# Tuning a nanobody against a RelE/ParE family toxin

The target is a type II toxin-antitoxin system RelE/ParE family toxin from Alphaproteobacteria.

Target sequence: MQPPVNVLQACFYMSKSGRQPVREWLLEMTREDRPTIGEDIKTLEYCWPVGMPRCRAIKGVRHMYEVRSNISDGRTARVLFLLNGGQMVLLHGFLK

Starting nanobody, numbered sequentially along the chain: EVQLVESGGGLVQAGGSLRLSCVASGIGRNLEFMAWYRQPPGNERDWVATIAVDLIIYADSVKGRFTVSRDNAKNTLYLQMNSLEPEDTATYYCWDYVDDIWGQGTLVTVSS

Predicted starting complex, target first:
């Protein structure tokens, strides 16, 4: 059922072993940076579609995208996700 | 320093099979977010398949014929290619999403 408020619903990918890589990675982020990343993900949930510079389509890979967050120390947090129906399945996070 | 080296390419008849390898060196992490691409002669590089942790997705043109697998003990990503067609002729590349690193490529030629 489509959510009445959100365009997309973000969820954490869970591997066969039960790991949720993005959830675990977010818990490693600082109290300053974690909310920034979370708000950018939430922006995609409410405002999809969202383009550059906040969200990049992965060239040639259908339904694969990357959301980008400007965090402390001039770094960019990147979260790779798969778009499946109304879901943003969060696959991997890293800093650059 | 991360390096990816593809191997296993060659000449094969239509309907045949070939297994490509992508060996990673200098990686201090598992090969969790990798992809295979191919570049047909005179064309742009096309996406073939992606592995993201346990999730594997394929381009429609290869689905059911190609299989990706990974051996973490050998830091190696594989592409098993079955029922090859002349349209599969290309230089095949592996790509690491995390560090945005490409291999040098391995040529696959499928003859009629």
């Amino acid at each position: 059922m489509q959510p009445p408020v959100n365009v997309l619903q973000a969820c954490f990918y869970m591997s066969k072993s039960g790991r949720q890589p993005v959830r675990e990675w977010l818990l490693e982020m600082t109290r300053e940076d974690r909310p920034t990343i979370g708000e950018d993900i939430k922006t995609l949930e409410y405002c999809w579609p969202v383009g550059m510079p906040r969200c990049r389509a992965i060239k040639g890979v259908r339904h694969m995208y990357e959301v980008r967050s400007n965090i402390s120390d001039g770094r960019t947090a990147r979260v790779l996700f798969l778009l499946n129906g109304g879901q943003m399945v969060l696959l991997h996070g890293f800093l650059k | 320093e991360v390096q990816l080296v593809e191997s296993g390419g060659g000449l094969v008849q239509a309907g045949g099979s070939l297994r490509l390898s992508c060996v990673a060196s200098g990686i201090g992490r598992n090969l969790e977010f990798m992809a295979w691409y191919r570049q047909p002669p005179g064309n742009e590089r096309d996406w073939v398949a992606t592995i993201a942790v346990d999730l594997i997705i394929y381009a429609d043109s290869v689905k059911g014929r190609f299989t990706v697998s990974r051996d973490n003990a050998k830091n190696t990503l594989y592409l098993q290619m079955n029922s090859l067609e002349p349209e599969d002729t290309a230089t095949y590349y592996c790509w690491d999403y995390v560090d945005d690193i490409w291999g040098q490529g391995t040529l696959v030629t499928v003859s009629s």

Every structure here is modelled, and every effect comes from comparing predicted interfaces rather than from measurement.

## 1. Variant Y97I

Introduce Y97I and what you get is a predicted decline in binding. The binder's Tyr97, in CDR3, lies against the target's Ile58, Glu66, Leu80 and Phe94 and hydrogen-bonds to Glu66. Isoleucine has neither the ring nor the hydroxyl, which may matter, but the variant cannot be placed reliably on the target.

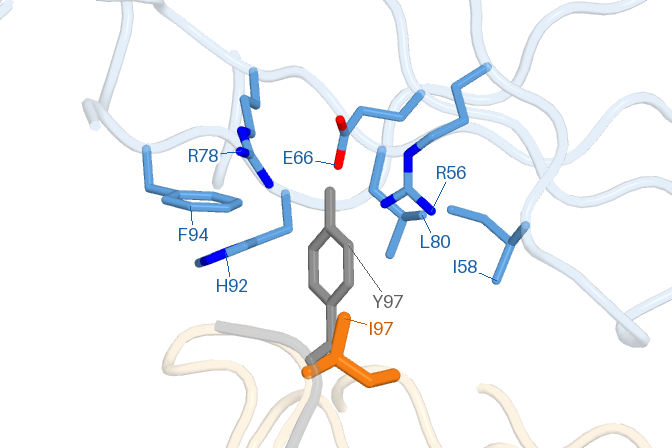
Y97I laid onto the earlier pose, with the old side chain gray, the new one orange, and target residues including Ile58, Glu66 and Phe94 blue. Throughout, dashed lines are the polar contacts of just the one model drawn; the text counts only contacts that most of the models share.

## 2. Variant Y97L

Y97L probably leaves the binder holding the target less tightly, according to the model. The pose is again uncertain. Leucine branches differently from isoleucine but fails too, suggesting that hydrophobic bulk alone cannot replace this tyrosine.

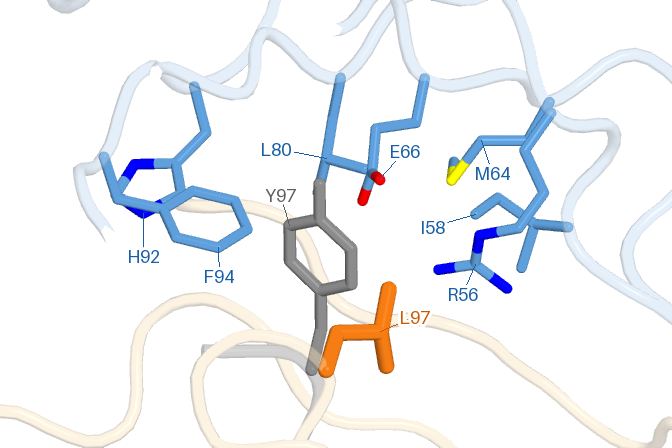
Y97L beside the target's Ile58, Glu66, Leu80 and Phe94.

## 3. Variant A52V

Should the binder carry A52V, its predicted affinity rises sharply. Ala52 in CDR2 only grazes the target's Leu91, whereas valine reaches Met64, Leu80 and Leu91, apparently filling spare room over these hydrophobic strand residues. Nearby, the binder's Phe33 trades Leu91 and His92 for Met64, and its Glu32 picks up His92. A52V joins the running best.

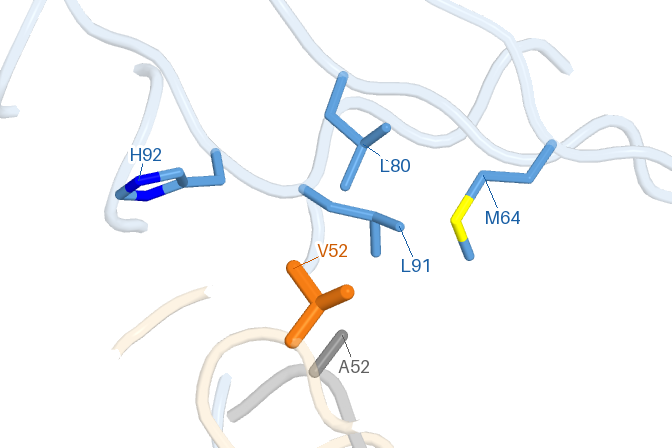
A52V with the target's Met64, Leu80, Leu91 and His92.

## 4. Variant Y97L

Status of Y97L, now on top of Val52: predicted affinity is greatly diminished versus the running best. Tyr97 still touches the target's Ile58 and Phe94 and bonds to Glu66, while leucine yields no dependable pose. Better packing in CDR2 does not appear to compensate.

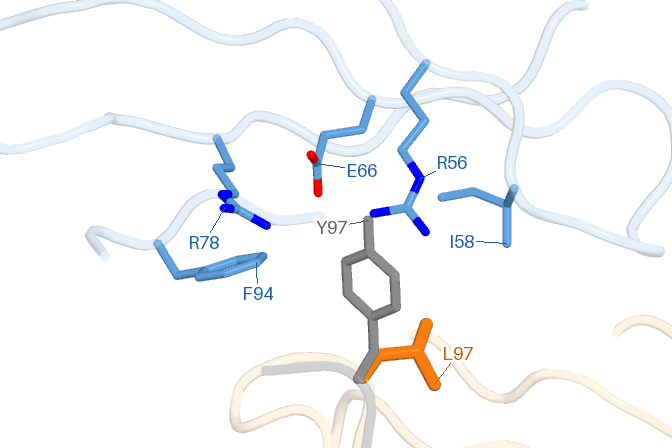
Y97L laid onto the earlier pose, near the target's Ile58, Glu66 and Phe94.

## 5. Variant D100E

D100E seems to enhance modelled affinity. Asp100 in CDR3 has no consistent partner, but glutamate forms salt bridges with the target's Arg56 and Arg78. The charge is unchanged, so the extra methylene likely supplies the necessary reach. Although the binder's Val52 shifts from Met64 and Leu80 toward His92, D100E is carried forward.

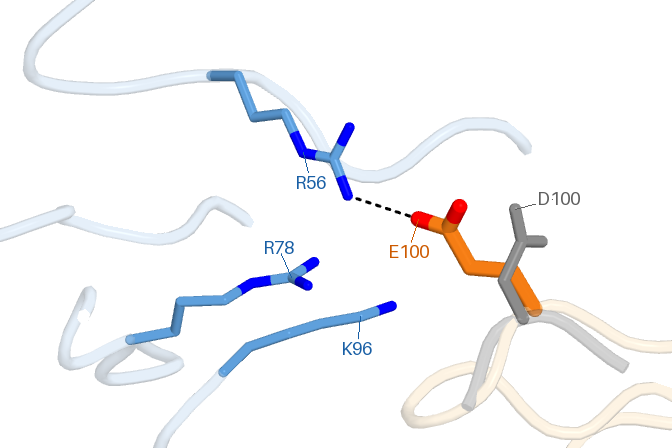
D100E with the target's Arg56, Arg78 and Lys96.

## 6. Variant F33L

Try F33L, and binding drops steeply in the model. Phe33 in CDR1 covers the target's Ile58, Met64 and Leu80. Leucine keeps Leu80 but turns toward His92 and Phe94, and the binder's Glu32 and Val52 both lose His92. That rearrangement may cost more than a new Glu100 salt bridge to the target's Lys96 returns.

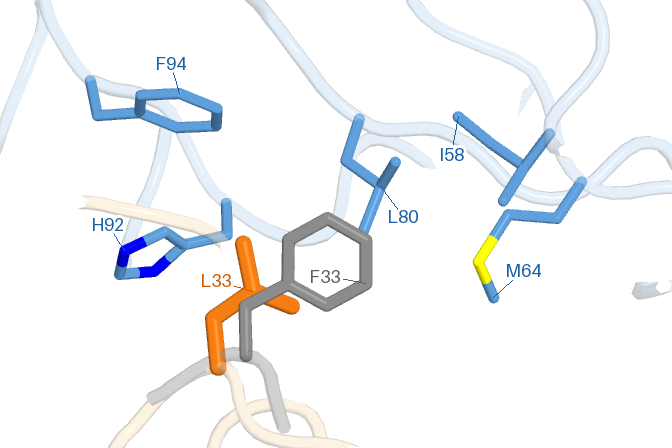
F33L among the target's Ile58, Met64, Leu80, His92 and Phe94.

## 7. Variant L55F/D99G

Introduce L55F/D99G and you get a large fall in predicted binding. In CDR2, Leu55 touches the target's Leu91, and phenylalanine adds Tyr13 and Leu82. In CDR3, position 99 only brushes Lys96 either way, but the neighboring Glu100 loses its bridge to the target's Arg56. Glycine might loosen the loop, or the ring might shift the binder; the pair doesn't tell us which. More contacts need not mean a better fit.

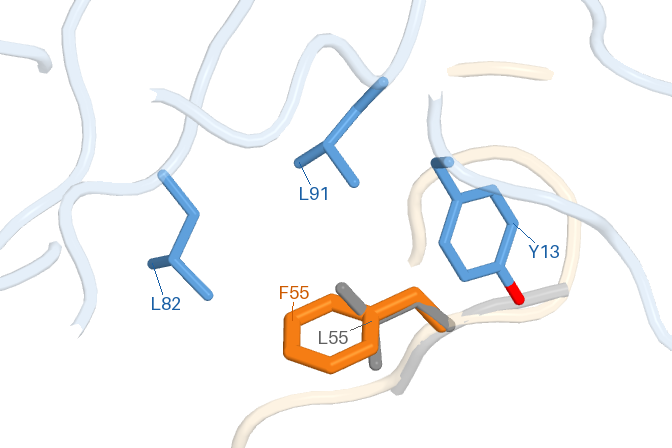
L55F with the target's Tyr13, Leu82 and Leu91.

## 8. Variant F33Y

With F33Y, the binder is expected to hold the target far less tightly. Phe33's ring sits among the target's nonpolar Ile58, Met64 and Leu80, where an added hydroxyl could be crowded or lack a partner. That remains a guess, since the model settles on no convincing pose.

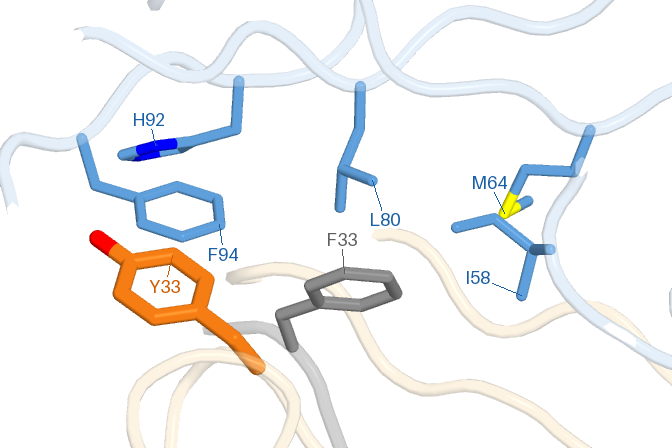
F33Y near the target's Ile58, Met64 and Leu80.

## 9. Variant F33A/V52I

Should the binder carry F33A/V52I, its computed affinity goes up. Ala33 gives up the target's Ile58, Met64 and Leu80 and touches only His92. Position 52 moves from Leu91 and His92 to span Met64, Leu80 and Leu91, while the binder's Thr50 gains Met64 and Tyr97 regains Leu80.

It looks like a trade of volume, with CDR2 taking over space that CDR1 vacates. Neither mutation can take the credit alone, and both enter the running best.

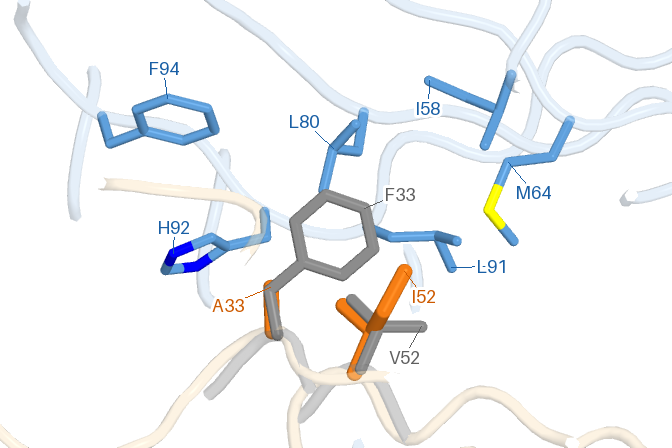
F33A/V52I with the target's Ile58, Met64, Leu80, Leu91 and His92.

## 10. Variant D99N

Status of D99N: predicted affinity is about level with the running best. Aspartate and asparagine both just skim the target's Lys96, so the negative charge here seems to contribute little. Asp99 stays.

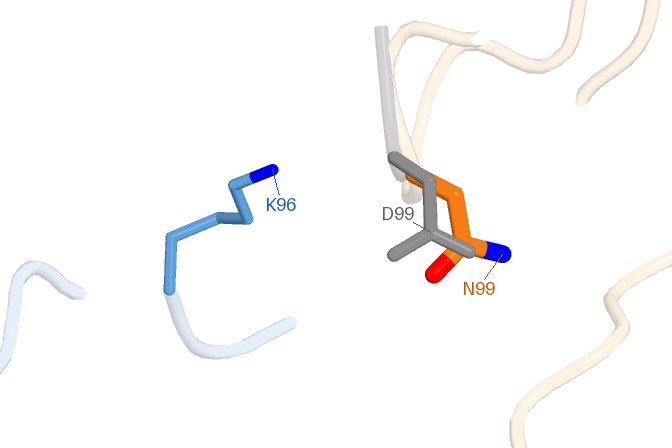
D99N beside the target's Lys96.

## 11. Variant Y97D

Y97D appears to diminish affinity in the model. Tyr97 rests against the target's Ile58 and Leu80. Aspartate swaps that packing for a salt bridge to Arg56, but also lands close to the like-charged Glu66. Repulsion and lost hydrophobic cover plausibly outweigh the gain, even with Glu100 now reaching the target's Arg68.

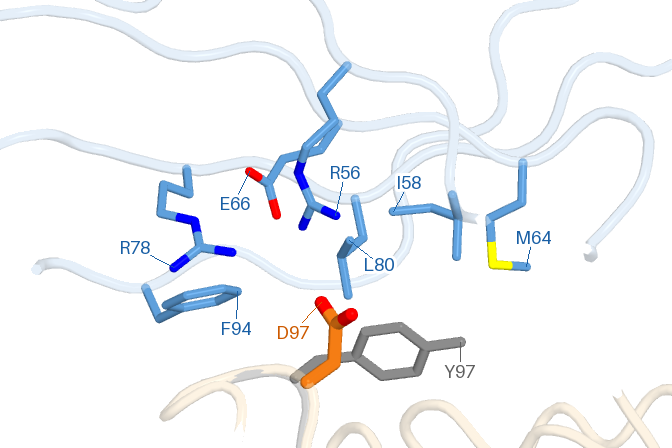
Y97D among the target's Arg56, Ile58, Glu66 and Leu80.

## 12. Variant E32D

Try E32D, and modelled binding holds about steady. Either acid in this CDR1 position leans on the target's His92, so length seems unimportant here, unlike at position 100. The running best keeps Glu32.

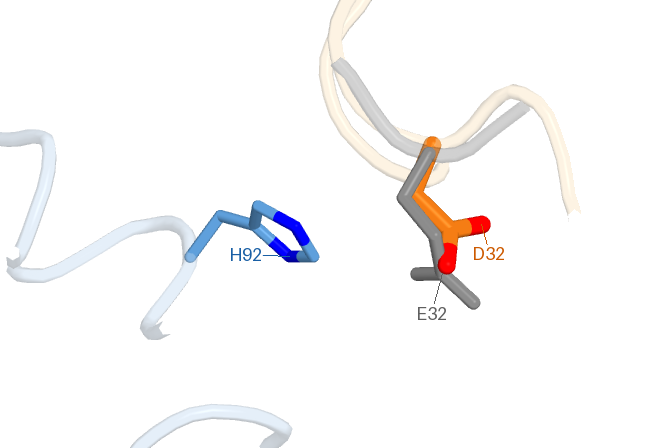
E32D beside the target's His92.

## 13. Variant A33M

Introduce A33M and the prediction is weaker binding. Methionine extends beyond the target's His92 to Leu80 and Phe94, much as leucine did. Despite new polar contacts elsewhere, CDR2 suffers: the binder's Thr50 loses Met64, and Val53 and Asp54 lose their packing against Tyr13. With Ile52 present, bulk at 33 may nudge that loop out of place.

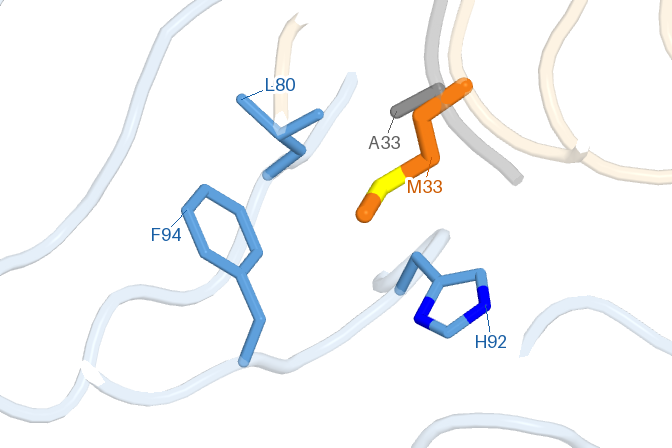
A33M with the target's Leu80, His92 and Phe94.

## 14. Variant T50F/D99R

T50F/D99R probably leaves the binder attached about as tightly, going by the prediction. Phe50 in CDR2 exchanges threonine's contact with the target's Met64 for Val61 and Leu80, while Arg99, like aspartate, hardly meets Lys96. The binder's Tyr97 recovers Glu66 and Phe94, but Glu32 and Ala33 lose His92, and Ile52 loses Met64. Gains and losses may cancel, and neither mutation is kept.

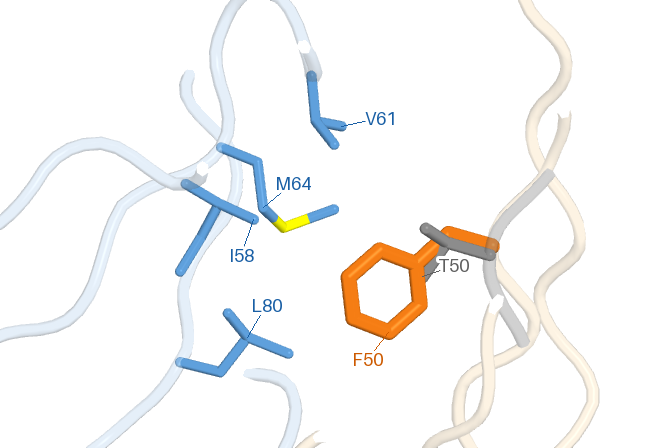
T50F near the target's Ile58, Val61, Met64 and Leu80.

## 15. Variant D54A

Should the binder carry D54A, its expected affinity falls sharply. Asp54 in CDR2 nestles against the target's loop residues Tyr13 and Ser15, hydrogen-bonding to Tyr13 and the backbone of Lys16. Alanine retains only a faint touch on Tyr13, so the carboxylate likely anchors this edge of the interface.

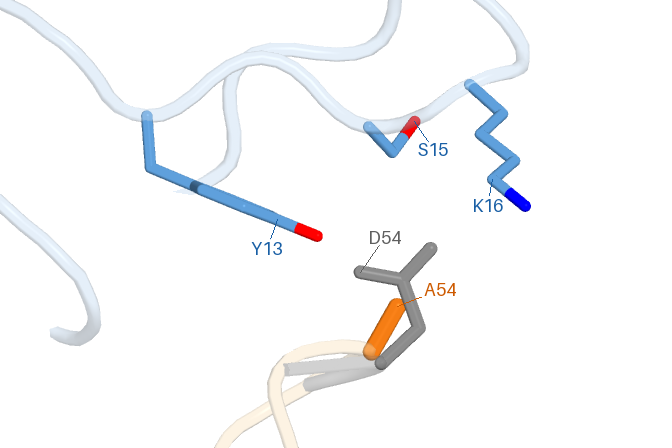
D54A with the target's Tyr13, Ser15 and Lys16.

## 16. Variant I52A

Status of I52A: computed affinity is down from the running best. Alanine keeps the target's Leu91 but no longer reaches Met64 or Leu80, and the binder's Val98 loses a backbone hydrogen bond to Lys96. This mirrors A52V and supports the idea that the patch needs filling.

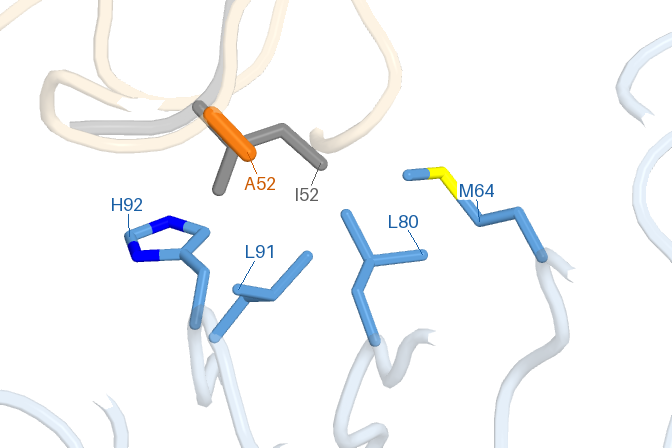
I52A with the target's Met64, Leu80, Leu91 and His92.

## 17. Variant Y97H

Y97H seems to leave predicted affinity roughly intact. Histidine drops tyrosine's contact with the target's Ile58, but keeps Leu80, adds Phe94 and hydrogen-bonds to Glu66. A flat ring with a polar group may be what isoleucine, leucine and aspartate lack. With no clear gain, Tyr97 stays.

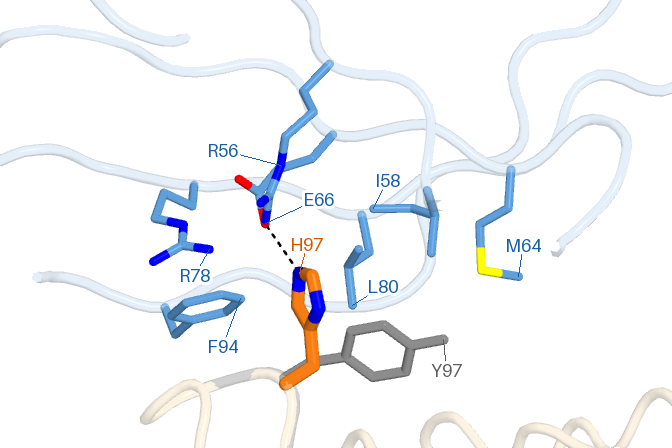
Y97H among the target's Ile58, Glu66, Leu80 and Phe94.

## What this target wants from a binder

The best design overall is variant 9, carrying F33A/A52I/D100E relative to the start. Its interface is confidently modelled, and it is predicted to bind far better than the starting nanobody.

Final sequence: EVQLVESGGGLVQAGGSLRLSCVASGIGRNLEAMAWYRQPPGNERDWVATIIVDLIIYADSVKGRFTVSRDNAKNTLYLQMNSLEPEDTATYYCWDYVDEIWGQGTLVTVSS

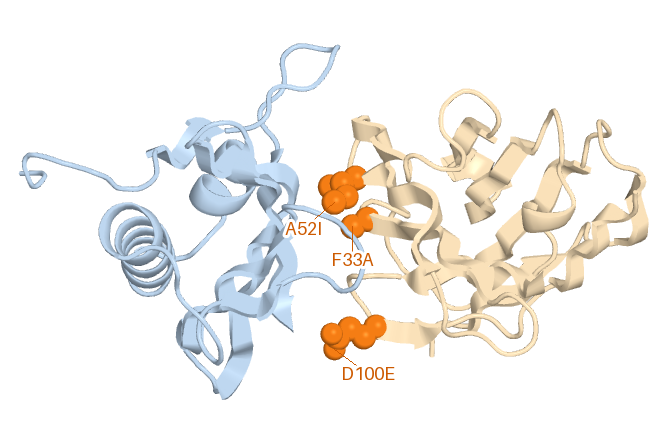
The final complex, with the target pale blue, the binder pale orange and the side chains that differ from the start as orange spheres.

The predictions favor a branched hydrophobic residue at binder position 52, covering the target's Met64, Leu80 and Leu91, ideally isoleucine paired with alanine at 33. They also favor tyrosine or histidine at 97, beside the target's Leu80 and Glu66. Around that core, Asp54 bonds to the target's Tyr13 and Lys16, and glutamate at 100 reaches Arg56 and Arg78. The binder's framework residues Tyr37 and Trp47 meet the target's loop from Lys59 to Val61, though neither is tested.

Positions 32 and 99 look tolerant of the conservative swaps tried. The predictions argue against alanine at 52 or 54, aliphatic or acidic residues at 97, and the L55F/D99G pair. They also disfavor replacing Phe33 with leucine or tyrosine beside Val52, or putting methionine there beside Ile52.